Biochemist: A methionine on one helix sits in the site this nanobody covers on VapC, an archaeal tRNA(fMet)-specific endonuclease.

The target sequence is: MIFVDTNVFYSVLVKTEFSLAARNIIMMPSKLATSATVLNELVFISLRKLCKERYGTKSYTEFRKIIASKGYEPFRDDMDLIFKLIEERDIIVLPVNNDLEDWKKVMIMYKLLPNDAMIVSTCLLHEIKEIATFDNDFIRVEPLKRISIIASLAISKIASVNIFNLNACVFA

The starting nanobody is: EVQLVESGGGLVQPGRSLTLSCAASGFTVSSGSMGWYRQAPGKQRELVAAIGGGSTLLADSVKGRFTISRDNAKNSIYLQMNSLRPEDTALYYCAAFDFPRIQRYWGQGTQVTVSS

Here is the predicted structure of the unmutated complex.
């Protein structure tokens, strides 16, 4: 079972330099898992990107003003795509490790930022051996094998597609 | 519209071989992941084999006996089933996850019966 980190999901949904590798990871036949920590972060950064592309927001303050005034209705279809990906790919949403001592130990031991430490503490709780991520900070987490490079099966169509409806979206 | 059409099922004796084929239309097999599932009467559908993202997976119960392959030119996947056993008797389904659409699809199934 492979745990999928936020930046993999983001690069599946938005064209980035990692999109080829991310989309190949999602297409792997392995069982995939994630957690609410990842999904919460994914929704947040996706909304930031969408606000920037659709409303020209340049700061966190401007982003907050858009959400306060327009709510989430302008982003409903985009959020639905995130949840559709989880459902249609049969991604298991694992319970987050709520043991605060495990979280603190992981932060200190692996020198991780708090969200990354929560991801790792959840992986260790569920005996996950592999994590899909482009974040080099996970290299320090020896119990987890990082998966970040996939054999080239790239079809330019897959790599060139944005899944979100972005103004700058280009289809091959 | 996306369609998956299985073929190659039938009645065979124990120890014999079959090749299942799944022809896809309405999407490109290399743009997603595909696999074979089976369902025996009174049992849950189980994954048999899958291919995607540059790798393959086989269920433990079929390792060493079955292989999965893909032919991009024919837009098809295949399940080679060797050394068939009575417990391999099931309805075999082709399934696909179409990445551009973020959608899963199922074929109608092909029956494999292994008995003397």
């Amino acid at each position: 079972m492979i745990f999928v980190d936020t930046n993999v999901f983001y690069s599946v949904l938005v064209k980035t330099e990692f999109s080829l590798a991310a989309r190949n990871i999602i297409m792997m036949p392995s069982k995939l898992a994630t957690s609410a920590t990842v999904l919460n972060e994914l929704v947040f950064i996706s909304l930031r990107k969408l606000c920037k592309e659709r409303y020209g927001t340049k700061s966190y303050t401007e982003f907050r003003k858009i959400i306060a005034s327009k709510g989430y209705e302008p982003f409903r279809d985009d959020m639905d795509l995130i949840f559709k990906l989880i459902e249609e790919r049969d991604i298991i949403v694992l319970p987050v490790n709520n043991d605060l001592e495990d979280w603190k130990k992981v932060m200190i031991m692996y020198k991780l930022l708090p969200n990354d430490a929560m991801i790792v503490s959840t992986c260790l709780l569920h005996e996950i051996k592999e994590i899909a991520t482009f974040d080099n900070d996970f290299i320090r987490v020896e119990p987890l094998k990082r998966i970040s490079i996939i054999a080239s099966l790239a079809i330019s169509k897959i790599a060139s597609v944005n899944i979100f409806n972005l103004n700058a979206c280009v289809f091959a | 519209e996306v369609q998956l059409v299985e073929s190659g099922g039938g009645l065979v004796q124990p120890g014999r071989s079959l090749t299942l084929s799944c022809a896809a239309s309405g999407f490109t097999v290399s743009s997603g992941s595909m696999g074979w599932y089976r369902q025996a009467p009174g049992k849950q559908r189980e994954l048999v084999a899958a291919i995607g993202g540059g790798s393959t997976l086989l269920a433990d119960s079929v390792k060493g006996r079955f292989t999965i392959s893909r032919d991009n030119a024919k837009n098809s996947i295949y399940l080679q089933m060797n050394s068939l056993r009575p417990e391999d008797t099931a309805l075999y389904y082709c399934a696909a996850f179409d990445f551009p659409r973020i959608q899963r699809y199922w074929g109608q199934g092909t029956q494999v019966t292994v008995s003397s």

Structural biologist: Every structure and outcome here is computed, and none is measured in an assay. Numbering runs sequentially along each chain, without an antibody scheme.

Biochemist: The first step is R104L in CDR3. The binder's Arg104 has a backbone hydrogen bond to target Glu88 and a salt bridge with Asp90. What happens?

Structural biologist: It ranks far worse than the start, with no reliable pose. Losing the salt bridge may matter in this starting context.

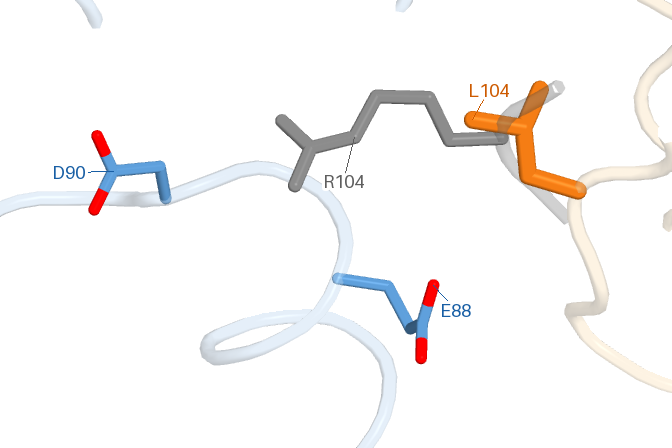
R104L beside target Glu88 and Asp90, with the old side chain gray, the new one orange and target residues blue. Only one of the repeated predictions is pictured each time, with dashes for its possible hydrogen bonds; some don't hold up in repeat predictions, and the text doesn't count them.

Biochemist: What about A50V in CDR2, where alanine rests against target Pro29?

Structural biologist: Predicted binding is far worse, and the binder's placement becomes uncertain. There may be little room beyond a methyl group.

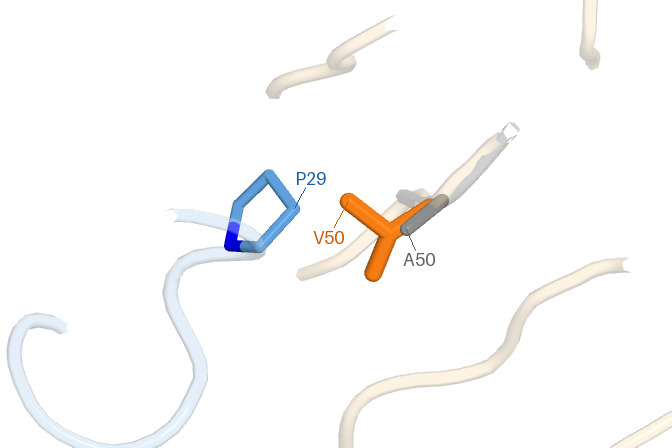
A50V laid onto the earlier pose, near target Pro29.

Biochemist: And F97T? This CDR3 ring lies against target Glu88 and Arg89.

Structural biologist: That ranks far worse too, without a dependable pose. Small, polar threonine probably cannot replace the ring's broad packing surface.

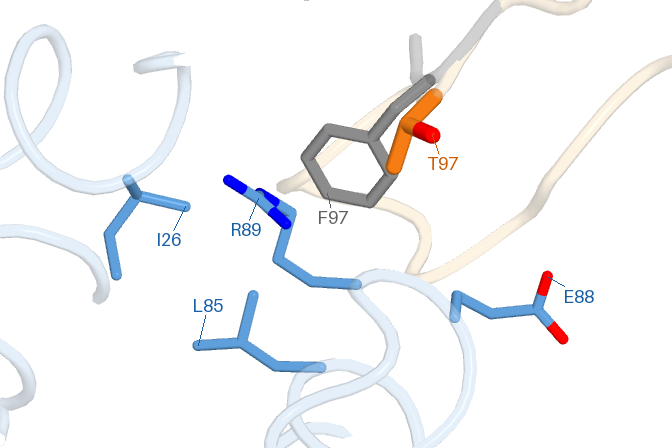
F97T with target Ile26, Leu85, Glu88 and Arg89.

Biochemist: G53A changes a CDR2 glycine that grazes target Asn24, Met27 and their surroundings.

Structural biologist: It is predicted to bind better and becomes the running best. Ala53 meets target Ile158, and binder Ser55 gains a hydrogen bond to target Asn24. The methyl may both add packing and restrain the loop.

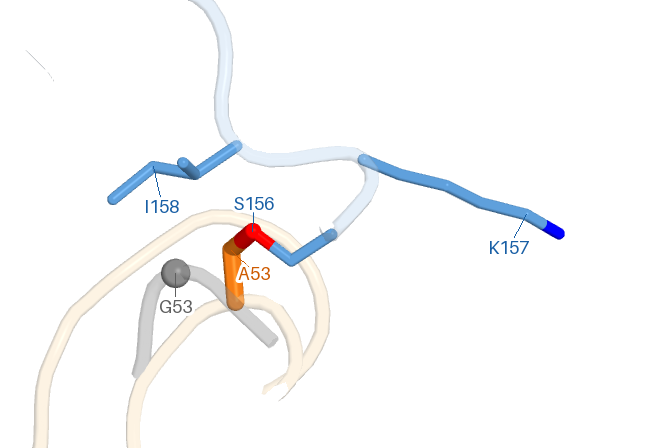
G53A near target Ser156, Lys157 and Ile158, with the old binder laid onto the new pose.

Biochemist: On that background, what does P100D do? The CDR3 proline only brushes target Val161 and Ile163.

Structural biologist: It ranks far worse. Asp100 forms a salt bridge with target Arg23, but the pose shifts, and binder Leu47, Ala50 and Ala53 lose their respective contacts with target Pro29, Met27 and Ile158. The charge pair and new packing elsewhere apparently fail to compensate.

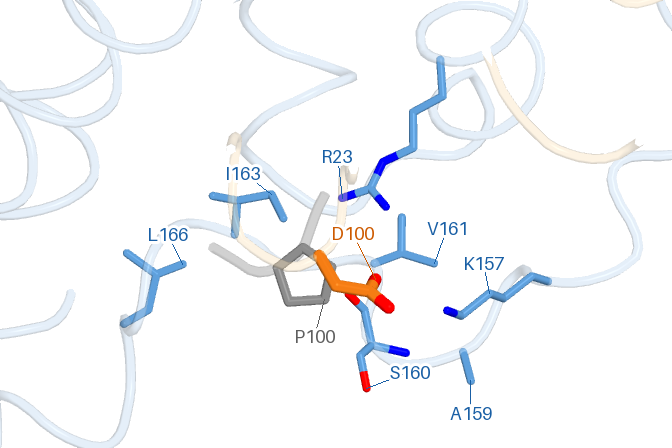
P100D with target Arg23, Val161, Ile163 and nearby residues.

Biochemist: S55T alters the CDR2 serine that hydrogen-bonds to target Asn24. How does it fare?

Structural biologist: It ranks better and is carried forward. Thr55 only skims the target, but binder Ala53 trades target Ile158 for Leu20 and a backbone hydrogen bond to Asn24, while binder Phe99 reaches target Ile26. The benefit seems indirect, perhaps from the branched side chain adjusting the loop.

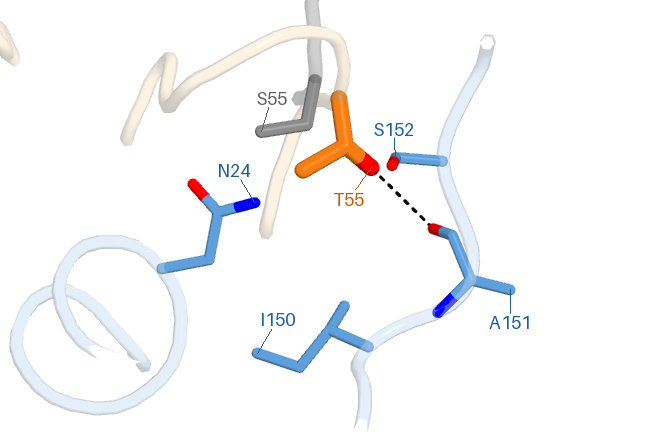
S55T with target Asn24, Ile150, Ala151 and Ser152.

Biochemist: Then G52T, at a CDR2 glycine in faint contact with target Asn24?

Structural biologist: The model predicts better binding, so the running best is now G52T+G53A+S55T. Thr52 hydrogen-bonds to target Asn24 and packs against Met27, while binder Ala53 gives up its Leu20 contact and Asn24 bond. Threonine's hydroxyl and methyl plausibly suit this pairing of an amide and a greasy side chain.

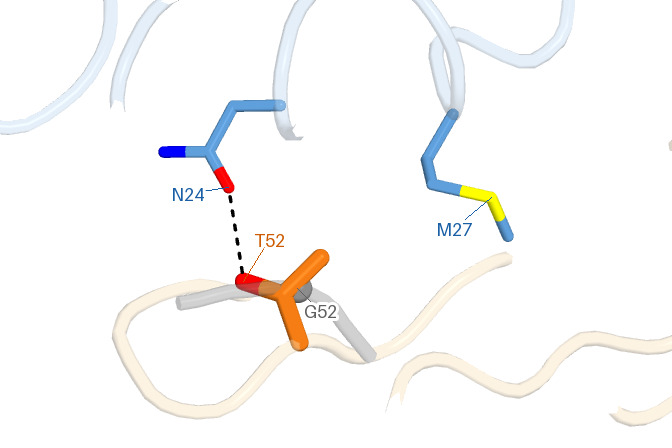
G52T with target Asn24 and Met27.

Biochemist: L58F enlarges a CDR2 leucine that hardly reaches target Pro29.

Structural biologist: The ranking is about the same, and leucine stays. The ring is just as peripheral, which probably explains why.

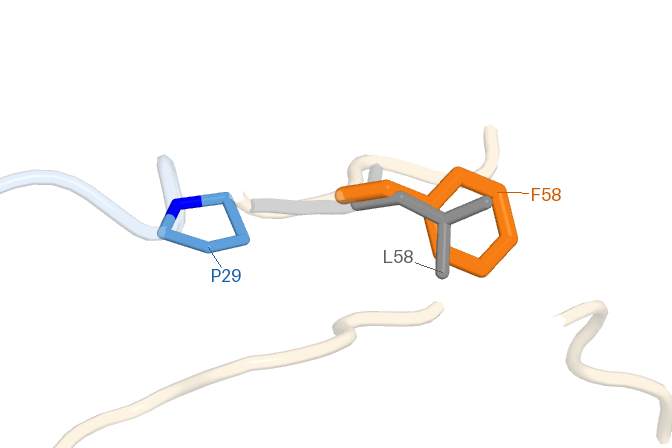
L58F near target Pro29.

Biochemist: What of P100D on the current running best, where the proline lightly touches target Ile163 and Leu166?

Structural biologist: This time it ranks about level and is not kept. The salt bridge to target Arg23 returns, and binder Ile102 gains contact with target Leu13. The revised CDR2 may help hold the pose, but the charge pair still brings no net gain.

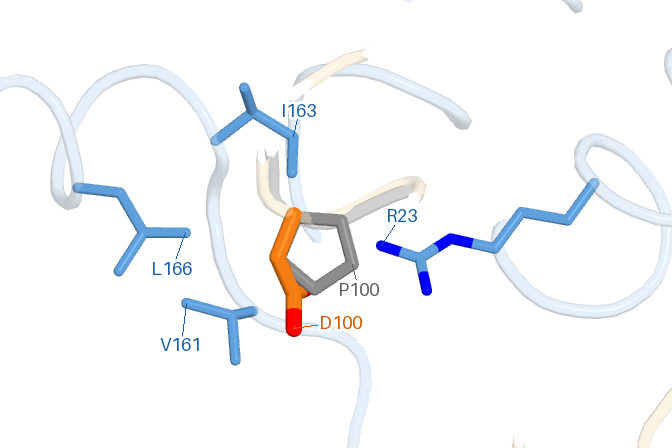
P100D with target Arg23, Val161, Ile163 and Leu166.

Biochemist: And R104L here? The arginine now packs against target Glu88, hydrogen-bonds with it and pairs with Asp90.

Structural biologist: Predicted binding is essentially unchanged, and arginine stays. Leucine keeps the packing and backbone hydrogen bond to Glu88, while binder Tyr37 and Phe97 pick up target Arg89. The salt bridge appears dispensable in this background, so a mutation's cost can depend on the rest of the binder.

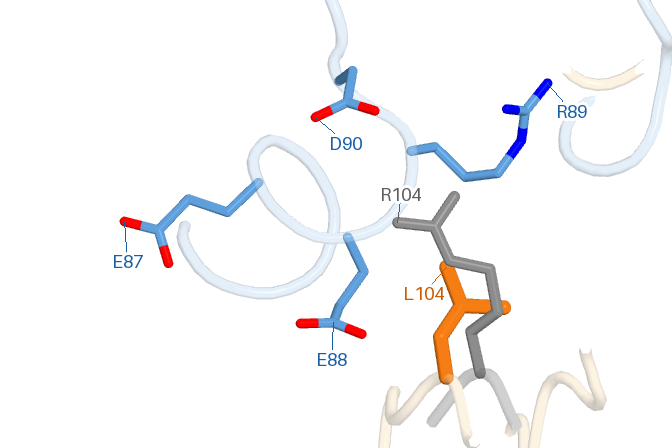
R104L with target Glu87, Glu88, Arg89 and Asp90.

Biochemist: F99V replaces the CDR3 ring lying against target Val12, Arg23, Ile26 and Met27.

Structural biologist: It is predicted to bind far worse. Valine retains only Arg23 and Met27, the binder shifts, and its Thr52 loses the bond to target Asn24. The ring's reach is probably needed to span this largely hydrophobic patch.

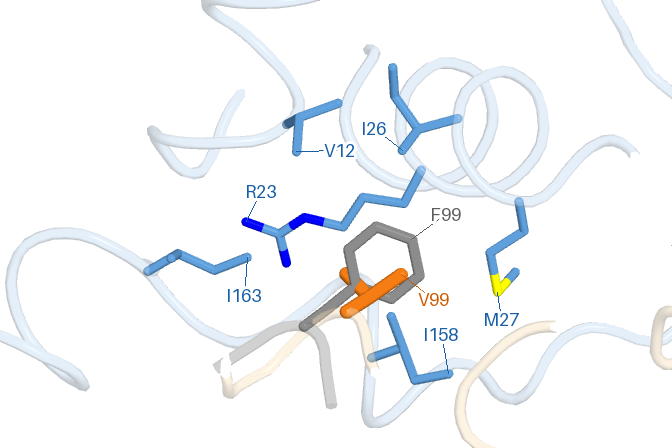
F99V with target Val12, Arg23, Ile26, Met27, Ile158 and Ile163.

Biochemist: How about R104K, keeping a positive charge where arginine engages target Glu88 and Asp90?

Structural biologist: It ranks worse. Lysine still packs against Glu88 and bonds to that residue's backbone, but loses its own backbone hydrogen bond and the salt bridge. Since leucine keeps that backbone bond and is tolerated here, backbone geometry may matter more than charge.

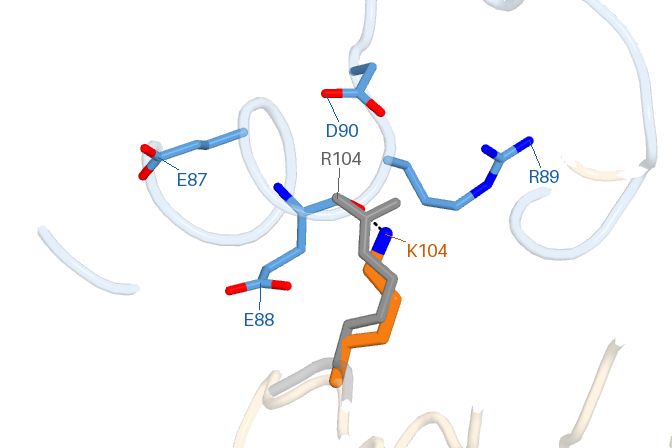
R104K with target Glu87, Glu88, Arg89 and Asp90.

Biochemist: A50M lengthens the CDR2 alanine, which now sits against target Met27. What follows?

Structural biologist: A far worse ranking. The new side chain also touches Met27, so the contacts don't explain it. Together with valine's result, it suggests this position tolerates little bulk.

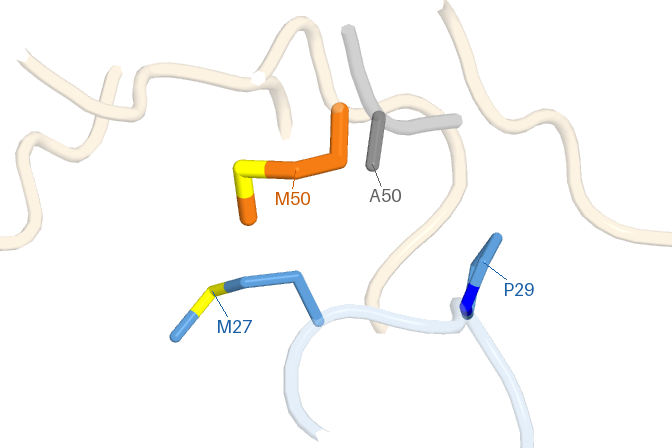
A50M with target Met27 and Pro29.

Biochemist: And T52H, where the threonine bonds to target Asn24 and leans on Met27?

Structural biologist: Binding is predicted to be far worse. Histidine keeps both contacts and adds target Met28, Pro29 and Ile155, but the pose moves, pulling binder Ala50 and Leu57 off Met27 and binder Leu47 off Pro29. The larger ring seems to gain contacts at its neighbors' expense.

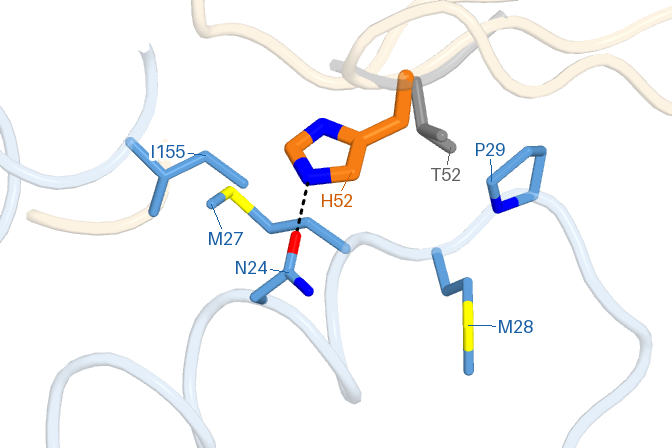
T52H with target Asn24, Met27, Met28, Pro29 and Ile155, the old binder laid onto the new pose.

Biochemist: L58V shortens the CDR2 leucine at the fringe of target Pro29.

Structural biologist: The ranking hardly moves, and the mutation is not kept. Valine also makes only glancing contact, consistent with a position that contributes little.

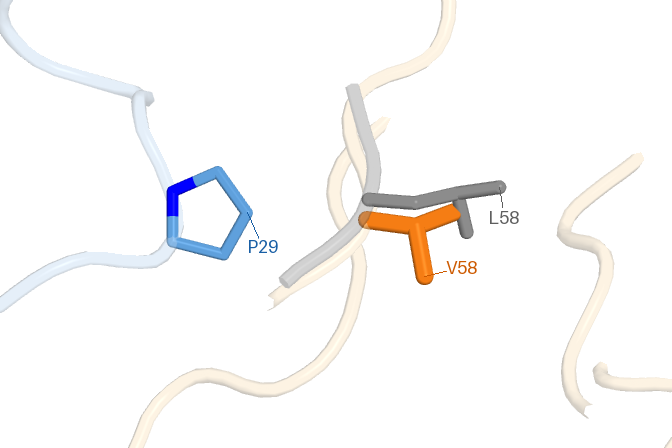
L58V near target Pro29.

Biochemist: What about L57H? That CDR2 leucine covers target Met27, Met28, Pro29 and Ile150.

Structural biologist: It ranks far worse. Histidine gains a hydrogen bond to the backbone of target Asn24 but loses Met27 and Ile150. A polar ring is probably a poor match for this nonpolar surface.

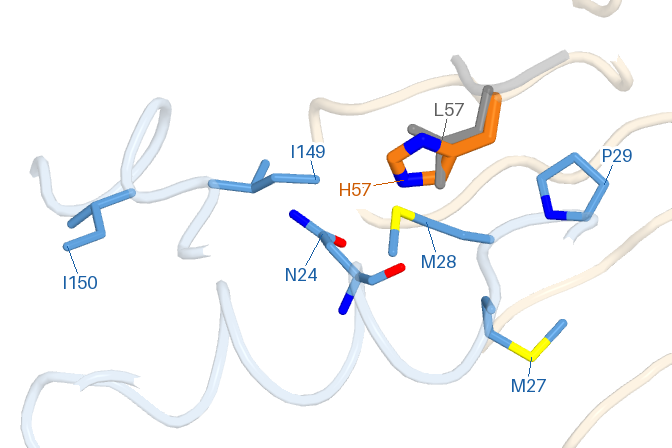
L57H with target Asn24, Met27, Met28, Pro29, Ile149 and Ile150.

Biochemist: Which design is best overall?

Structural biologist: G52T+G53A+S55T, which ranks far better than the start and has a confidently predicted interface.

Its sequence is: EVQLVESGGGLVQPGRSLTLSCAASGFTVSSGSMGWYRQAPGKQRELVAAITAGTTLLADSVKGRFTISRDNAKNSIYLQMNSLRPEDTALYYCAAFDFPRIQRYWGQGTQVTVSS

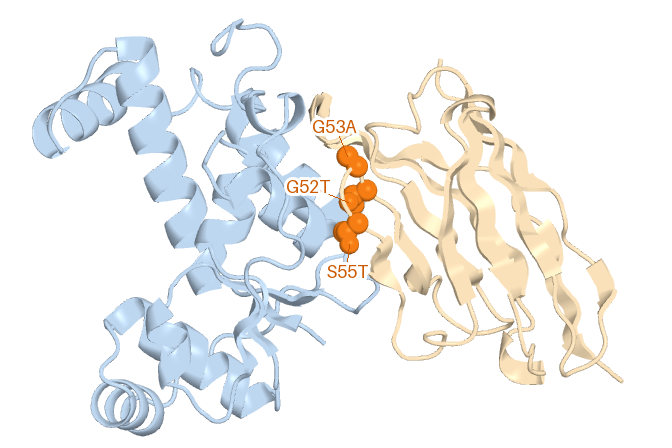
The final complex, with the target pale blue, the binder pale orange and side chains that differ from the start as orange spheres.

Biochemist: So what does this target want from a binder?

Structural biologist: The predictions favor close packing around target Met27, supplied by binder Ser33, Ala50, Thr52, Leu57, Phe97 and Phe99, with binder Leu47 and Leu57 covering target Pro29. In the binder, they favor large aromatic rings at 97 and 99, a nonpolar leucine at 57 and a small residue at 50. The gains come from modest CDR2 additions: a compact hydrogen-bonding threonine at 52 facing target Asn24, alanine at 53 and threonine at 55.

Binder residues 101 to 104 hold target Lys84 and Glu88, largely through backbone hydrogen bonds. Arginine is the most dependable choice at 104, although leucine matches it in the improved background, and position 58 tolerates both hydrophobic replacements tried. The predictions argue against bulk at 50 or 52, smaller residues at 97 or 99, and any new salt bridge or hydrogen bond that costs packing around the target's Met27.